# A nanobody against a Thalassomonas Hpt domain-containing protein

The target, an Hpt domain-containing protein from Thalassomonas: MLDLYMQQSRLYLDEISAAVTEDSQDKWQDRCHKMKGAAGSIGLKQLHAKLVVAEKFTEGQNQKRQLLTEILALNDSAVAAFKSWLEQL

The starting nanobody, numbered sequentially rather than by an antibody scheme: QVQLQESGGGLVQAGGSLRLSCKASGITVKKNIMTWYRQAPGKERELVALILRAGLTYTVDSVKGRFTISRDNVQNTVYLEMNNLKPEDTAVYYCNAETGSSGKEYWGQGTQVTVSS

Predicted structure:
């Protein structure tokens, strides 16, 4: 389950990055929405909340690139925390 | 038919530098998400750095400012430049490629990096 999320989240992050390069608000929103659903489905609440905000974000390419960098960092820490939690069961 | 071949590992003193290479065949590095992972003895494999197809890079905090991922699309090779190496960086480093449409992953065999104090 977590391994599948890790693979899929990288694909979504890659597509979100492409949306920034293409300057496509529609693609940005669609891909953020999909990643939001994936994060929510495995209980990554902080990341899900960040993606709720990101999905509605309409600022320019530089601001989106920075926001995407923040999402990448948060995803990495969320996965690490989830792995630690699983090891304690 | 896809192959990822890591090289450039070895033994180095703390504070030293290494450059790892991941030469790809059967895929194009620019068209894939390329990631470096590492695994130390007794620990789980962990992400070190990645480069997305559009060129955005991410590096984990523990190596930020010391490690840099890059790619050479002509040589079809991904690099990990490692500076100011610490004993904690000792691990087998793996190259990973992930295809965008299918999510299929490919792994290299790994290259050992050993940092002595």
């Amino acid at each position: 389950m977590l391994d599948l999320y890790m693979q899929q989240s990288r694909l979504y992050l890659d597509e979100i990055s492409a949306a920034v390069t293409e300057d496509s608000q529609d693609k940005w929103q669609d891909r953020c929405h999909k990643m939001k659903g994936a994060a929510g489905s495995i209980g990554l609440k902080q990341l899900h909340a960040k993606l709720v905000v990101a999905e509605k974000f309409t600022e320019g390419q530089n601001q989106k690139r920075q926001l995407l960098t923040e999402i990448l960092a948060l995803n990495d820490s969320a996965v690490a925390a989830f792995k630690s939690w699983l090891e304690q069961l | 038919q896809v192959q990822l071949q890591e090289s450039g590992g070895g033994l180095v003193q703390a504070g030293g530098s290494l450059r790892l290479s991941c030469k790809a065949s059967g895929i194009t590095v620019k068209k894939n998400i390329m990631t470096w992972y590492r695994q130390a003895p007794g620990k789980e494999r962990e992400l070190v750095a990645l480069i997305l197809r559009a060129g955005l890079t991410y590096t984990v905090d523990s190596v930020k400012g010391r490690f840099t991922i890059s790619r050479d699309n002509v040589q079809n090779t991904v690099y990990l430049e490692m500076n100011n190496l610490k004993p904690e960086d000792t691990a087998v480093y793996y190259c990973n490629a992930e295809t965008g449409s299918s999510g299929k992953e490919y792994w290299g065999q790994g290259t050992q990096v050993t940092v002595s104090s």

Nothing here is measured: every structure and every outcome is a computer prediction.

## Around the CDR2 tip

The first design combines T35G in CDR1, L56R in CDR2 and G100F in CDR3, and it ranks far worse than the start. Originally, binder L56 rests against target L68 and L72, while T35 and G100 only graze target R10 and L11, respectively. The variant has no reliable pose. Putting a charge against two leucines is a plausible problem, but the three effects cannot be separated.

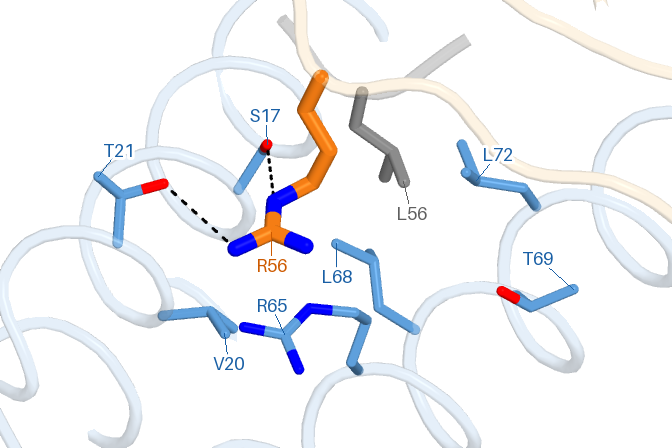
L56R near target R65, L68, T69 and L72, with the old side chain in gray, the new one in orange and target residues in blue. Here and below, any dashes link polar atoms that lie close in one sampled model; the description keeps to bonds found in a majority of the models.

L56I on its own underperforms the start in silico. Isoleucine keeps target L68 but trades L72 for S17, which binder L52 and A54 now also lean on. Although equally hydrophobic, isoleucine branches closer to the backbone, and that shape may be less able to span both target leucines.

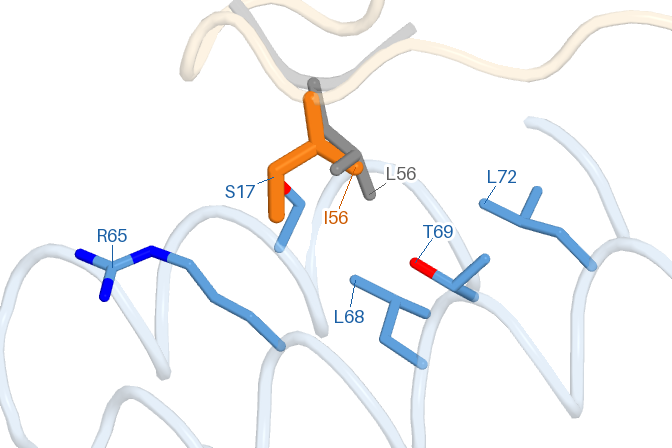
L56I with target S17, L68 and L72.

R53K, also in CDR2, is expected to reduce affinity. Like arginine, lysine packs against target D14 and forms both a salt bridge and a backbone hydrogen bond with it. The contacts therefore don't explain the loss, although arginine's broad guanidinium group may hold a carboxylate better than a single amine does.

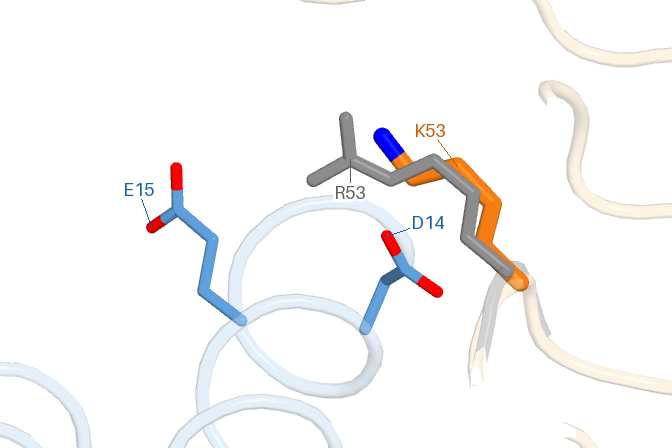
R53K beside target D14 and E15.

## CDR1 and the middle of the binding face

With T35D, the design ranks worse than the start. Threonine only brushes target R10, whereas aspartate forms a salt bridge with it. One possible reading is that stripping water from a carboxylate here costs more than the ion pair returns. A new salt bridge does not guarantee a better design.

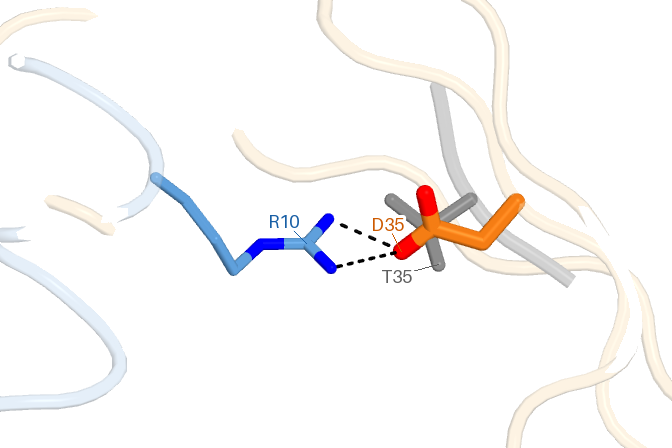
T35D next to target R10.

Combining I33L and T35W in CDR1 with T99F in CDR3 gives a design that underperforms by a wide margin. Binder I33 normally lies across target R10, L11 and D14, with T35 at the fringe of R10 and T99 at the fringe of L11. No dependable complex emerges. Two aromatic rings replacing small threonines could crowd the face, though neither is tested alone.

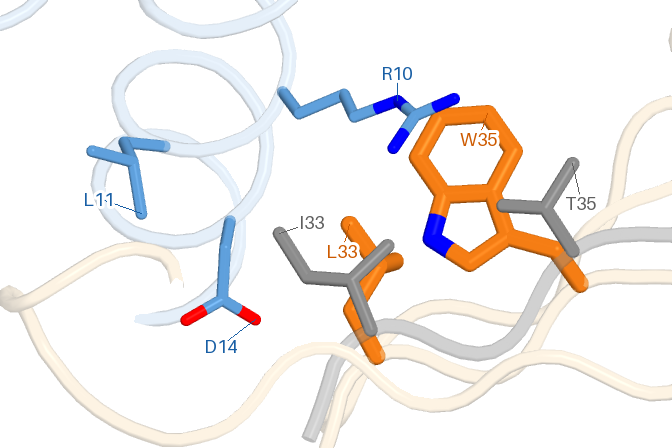
I33L and T35W with target R10, L11 and D14.

I33L, L56I and the CDR3 substitution G103S together rank worse, so the starting sequence remains the working design. They alter the packing of binder I33 on target R10, L11 and D14, that of L56 on target L68 and L72, and a glycine that skims target Q7 and L11. The new pose is too uncertain to read. L56I already ranks worse alone, so the other two cannot be judged.

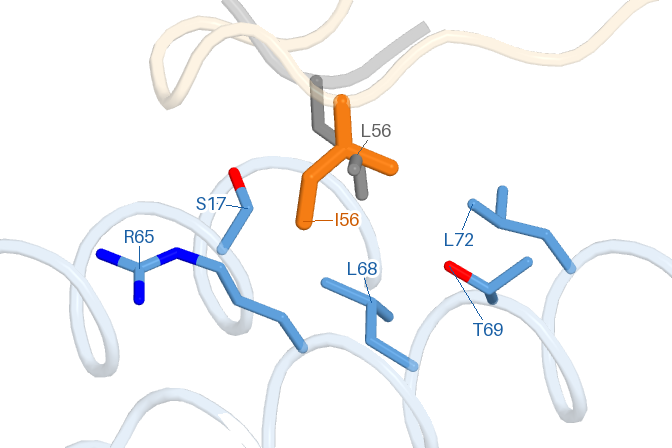
L56I among target S17, R65, L68, T69 and L72.

## The flanks of CDR2

Y58H outperforms the start in silico and becomes the working design. Tyrosine packs on target L72, A73 and D76 and hydrogen-bonds to D76. Histidine keeps all of this except A73, while binder I33 loses its packing on target R10. Contacts alone don't account for the gain, but the smaller ring may make the same hydrogen bond with a more comfortable fit.

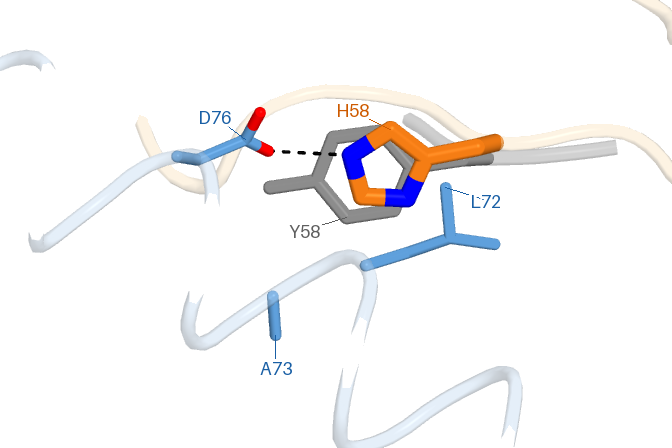
Y58H facing target L72, A73 and D76.

Adding A54S is predicted to reduce affinity relative to the Y58H design. Alanine sits lightly against target D14, S17, A18 and T21, while serine packs on S17 and hydrogen-bonds to it. That bond may simply replace one with water, and the contacts give no clear reason for the decline.

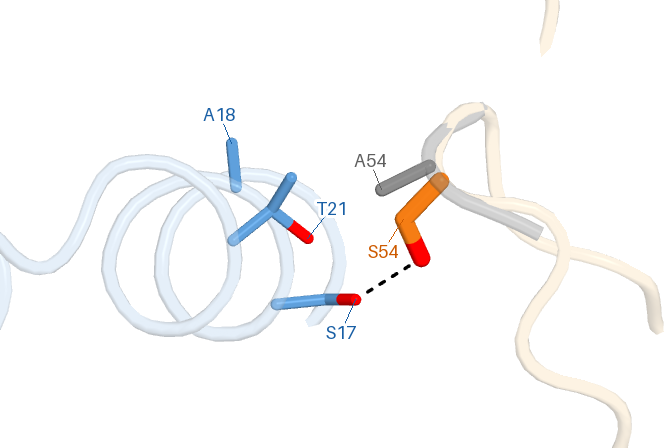
A54S near target S17, A18 and T21.

## CDR2 across target R10, D14 and S17

A design carrying L50Y and L52R in CDR2, plus E105D in CDR3, ranks far below the working design. Beforehand, binder L50 is just within reach of target R10, L52 packs on target D14, and E105 forms a salt bridge with R10. Afterwards, the nanobody cannot be placed with confidence. Extra bulk in CDR2 or the shorter reach of aspartate could each contribute.

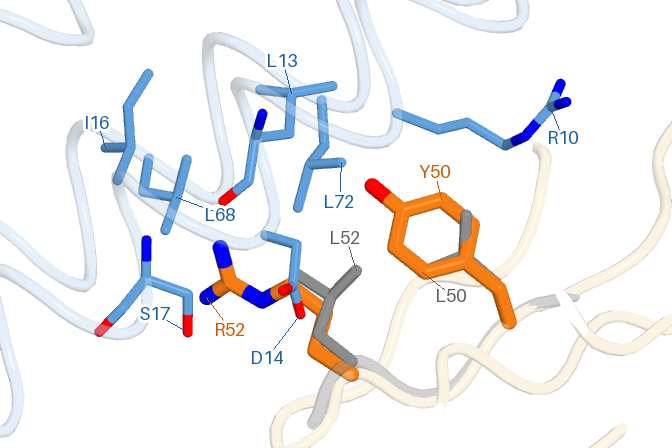
L52R and L50Y overlaid on the earlier design's pose, with target R10, L13, D14 and L72.

L50K alone is expected to reduce affinity sharply. The leucine makes only glancing contact with target R10, yet with lysine there is no convincing pose. Placing a positive charge beside that arginine is a likely difficulty.

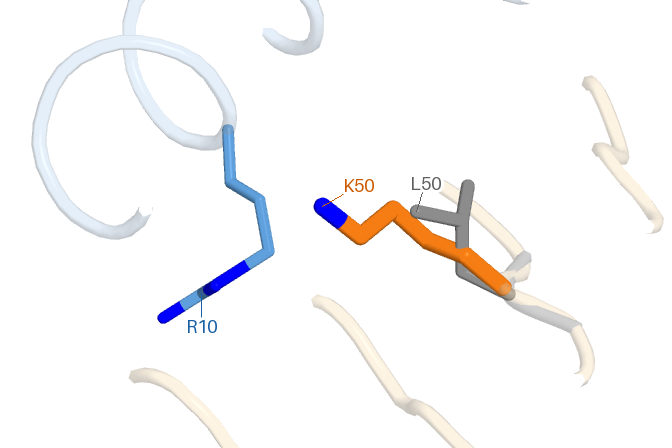
L50K overlaid on the earlier design's pose, beside target R10.

L50F also ranks far worse, despite keeping the position hydrophobic. The ring packs on target R10 and L72, binder I33 and L47 pick up R10, and binder L52 reaches target L13. However, binder H58 loses its hydrogen bond to target D76. The larger side chain seems to shift the interface, which suggests that size matters here as well as charge.

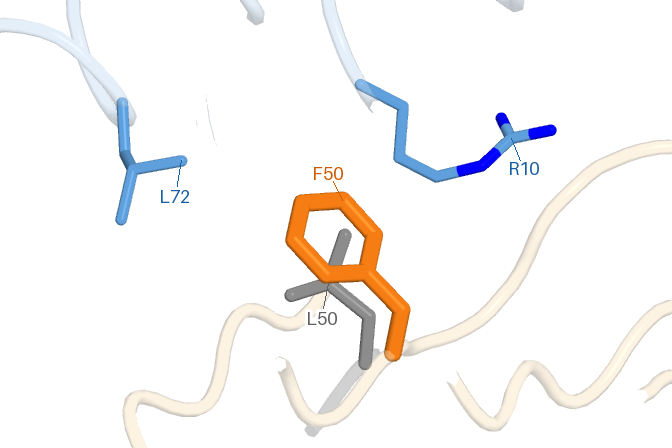
L50F with target R10 and L72.

L52Y, A54Y and the CDR3 substitution S101L together underperform heavily in silico. Binder Y52 extends the leucine's contact with target D14 to L13 and L72. Y54 replaces alanine's light touch with packing on target A18 and T21 and a hydrogen bond to E22, while position 101 has no lasting contact before or after. The added contacts don't explain the drop, though two large rings may be hard to accommodate.

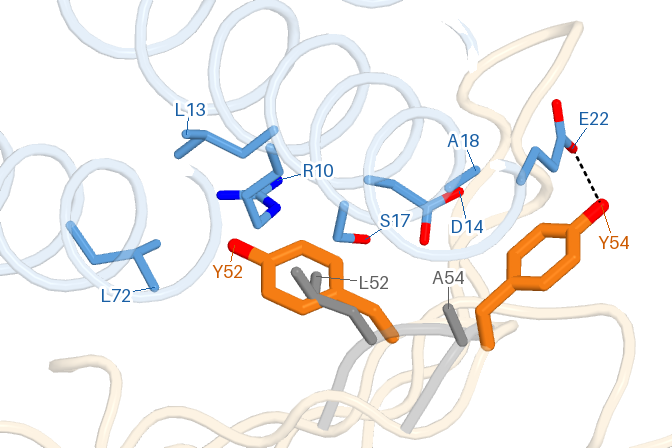
L52Y and A54Y among target L13, D14, A18, E22 and L72.

For A54G, the prediction is a large reduction in affinity. Removing the methyl group ends the faint contacts with target D14, S17, A18 and T21. Glycine also allows more backbone conformations, so it may loosen the turn that holds binder R53 against target D14.

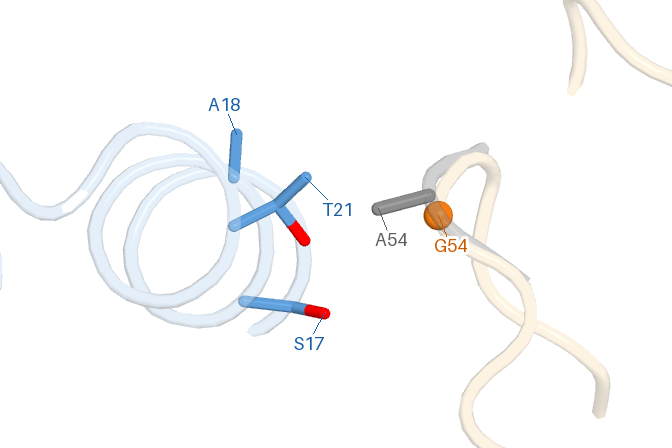
A54G opposite target S17, A18 and T21.

I33F, R53M and A54I in one design rank far worse, leaving Y58H as the only substitution kept so far. In the working design, binder I33 packs on target L11 and D14, R53 pairs with D14, and A54 sits near target S17. The variant yields no trustworthy pose. Methionine cannot form the salt bridge, and the other two substitutions add bulk, but their shares are unknown.

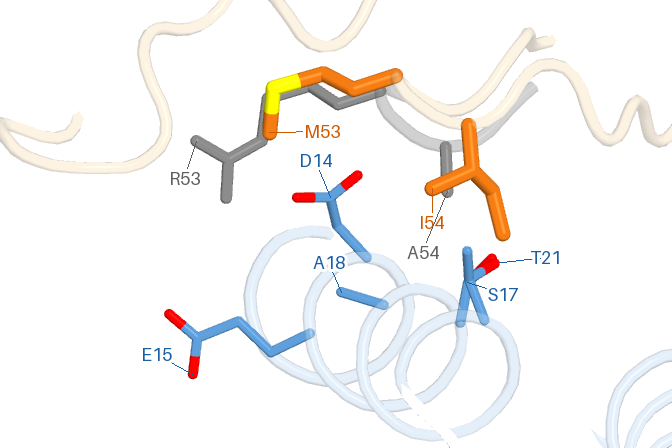
A54I and R53M overlaid on the earlier design's pose, with target D14, E15, S17 and A18.

## CDR2 and its neighboring loops

The combination of A54S, L56F and G103K ranks better, and all three join Y58H in the working design. Binder L56, which by now packs only on target L68, gives way to a ring covering R65, L68, T69 and L72. S54 again packs on and hydrogen-bonds to target S17. Position 103 trades a backbone hydrogen bond to target Q7 for packing on L11, and binder L50 settles onto target R10.

The broader hydrophobic coverage by F56 is an attractive explanation, but no design isolates it. Since A54S ranks worse alone, it could be either a passenger or useful only in this company.

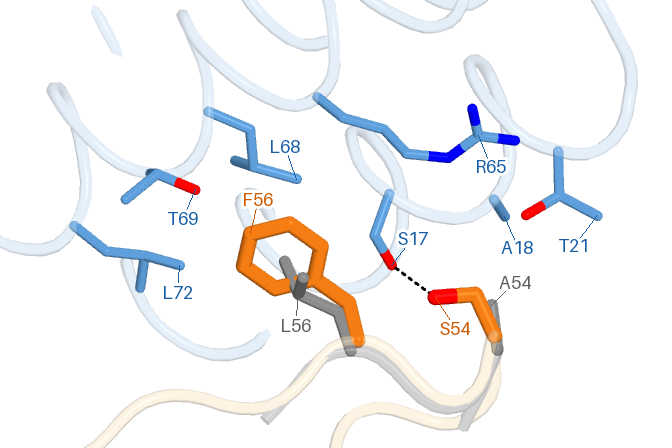
L56F and A54S with target S17, R65, L68, T69 and L72.

Against this new working design, I33V, L52D and H58R together are expected to reduce affinity greatly. They replace binder I33 on target R10 and D14, L52 on D14, and H58 on target L72 and D76, including the hydrogen bond to D76. No reliable arrangement results. An aspartate facing target D14 should be repelled, although that need not be the only problem.

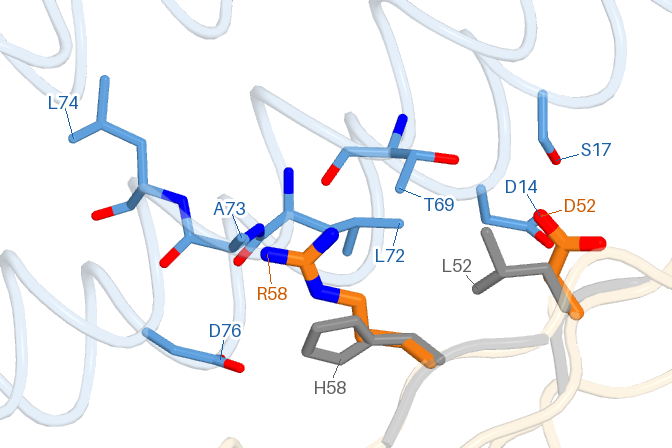
H58R and L52D overlaid on the earlier design's pose, with target D14, L72 and D76.

L52I, which only moves a methyl group, ranks far worse. Leucine packs on target D14, and with isoleucine the pose becomes uncertain. Together with the arginine, tyrosine and aspartate variants, all tested in combinations, this suggests that the site depends on leucine's particular shape.

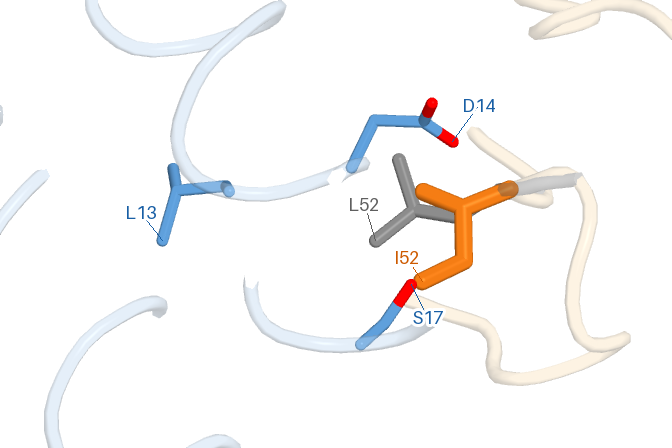
L52I overlaid on the earlier design's pose, near target L13, D14 and S17.

## CDR3 against target Q7, R10 and L11

E98L is expected to enhance affinity and is carried into the working design. Glutamate forms a salt bridge with target R10 and packs on L11, whereas leucine packs on Q7, R10 and L11. Binder N96 gains a hydrogen bond to R10, and framework R45 gains a backbone hydrogen bond to target K83, although binder E44 comes near the like-charged target E87. Covering L11 and the nonpolar stems of Q7 and R10 appears to be worth more than the lost ion pair.

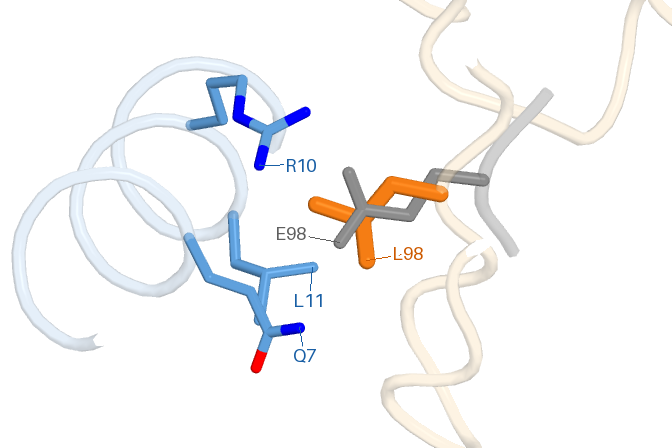
E98L against target Q7, R10 and L11.

With I33V, R53N and L98R, the design underperforms severely and is not kept. Before the change, binder I33 packs on target R10, L11 and D14, R53 forms salt bridges with target D14 and E15, and L98 covers target Q7, R10 and L11. The variant has no credible pose. It loses the charge facing the acidic pair and adds a positive one beside R10, either of which could hurt.

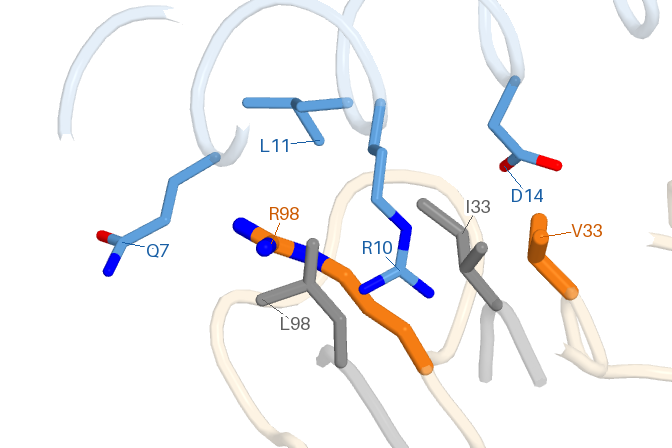
L98R and I33V with target Q7, R10, L11 and D14.

## The interface as a whole

The best design carries A54S, L56F, Y58H, E98L and G103K. It ranks far better than the start, and its interface is predicted with confidence.

Its sequence: QVQLQESGGGLVQAGGSLRLSCKASGITVKKNIMTWYRQAPGKERELVALILRSGFTHTVDSVKGRFTISRDNVQNTVYLEMNNLKPEDTAVYYCNALTGSSKKEYWGQGTQVTVSS

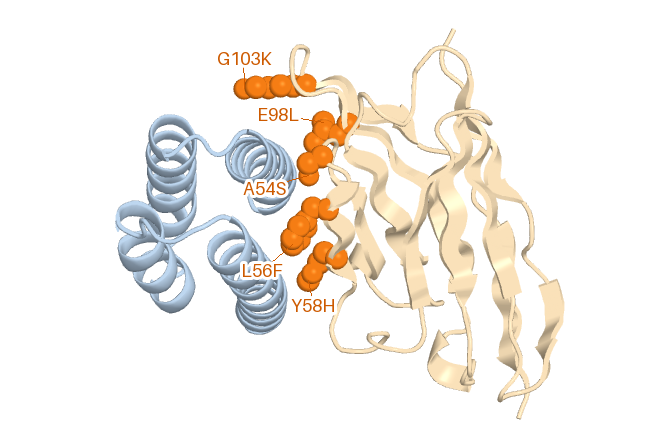
The whole final complex, with the target in pale blue, the binder in pale orange and side chains that differ from the start as orange spheres.

Around target R10, L11 and D14, the predictions favor aliphatic packing from binder I33, L50, L52 and L98, with K103 also resting on L11. Polar partners complete this patch: binder Y37, N96 and E105 engage R10, while K103 and E105 hydrogen-bond to target Q7. For target D14 and E15, arginine is preferred over lysine at binder position 53.

On the helix carrying target L68 and L72, the favored design has a broad hydrophobic ring at binder position 56, with the caveat that phenylalanine is only tested in combination. Histidine at 58 supplies a compact hydrogen-bonding partner for target D76. Position 54 seems to want a small side chain, alanine or, in the final combination, serine.

The predictions argue against isoleucine at binder positions 52 and 56, glycine at 54, aspartate at 35, and lysine or phenylalanine at 50. More generally, they favor preserving the fit of the central side chains over adding bulk or charge to gain another contact.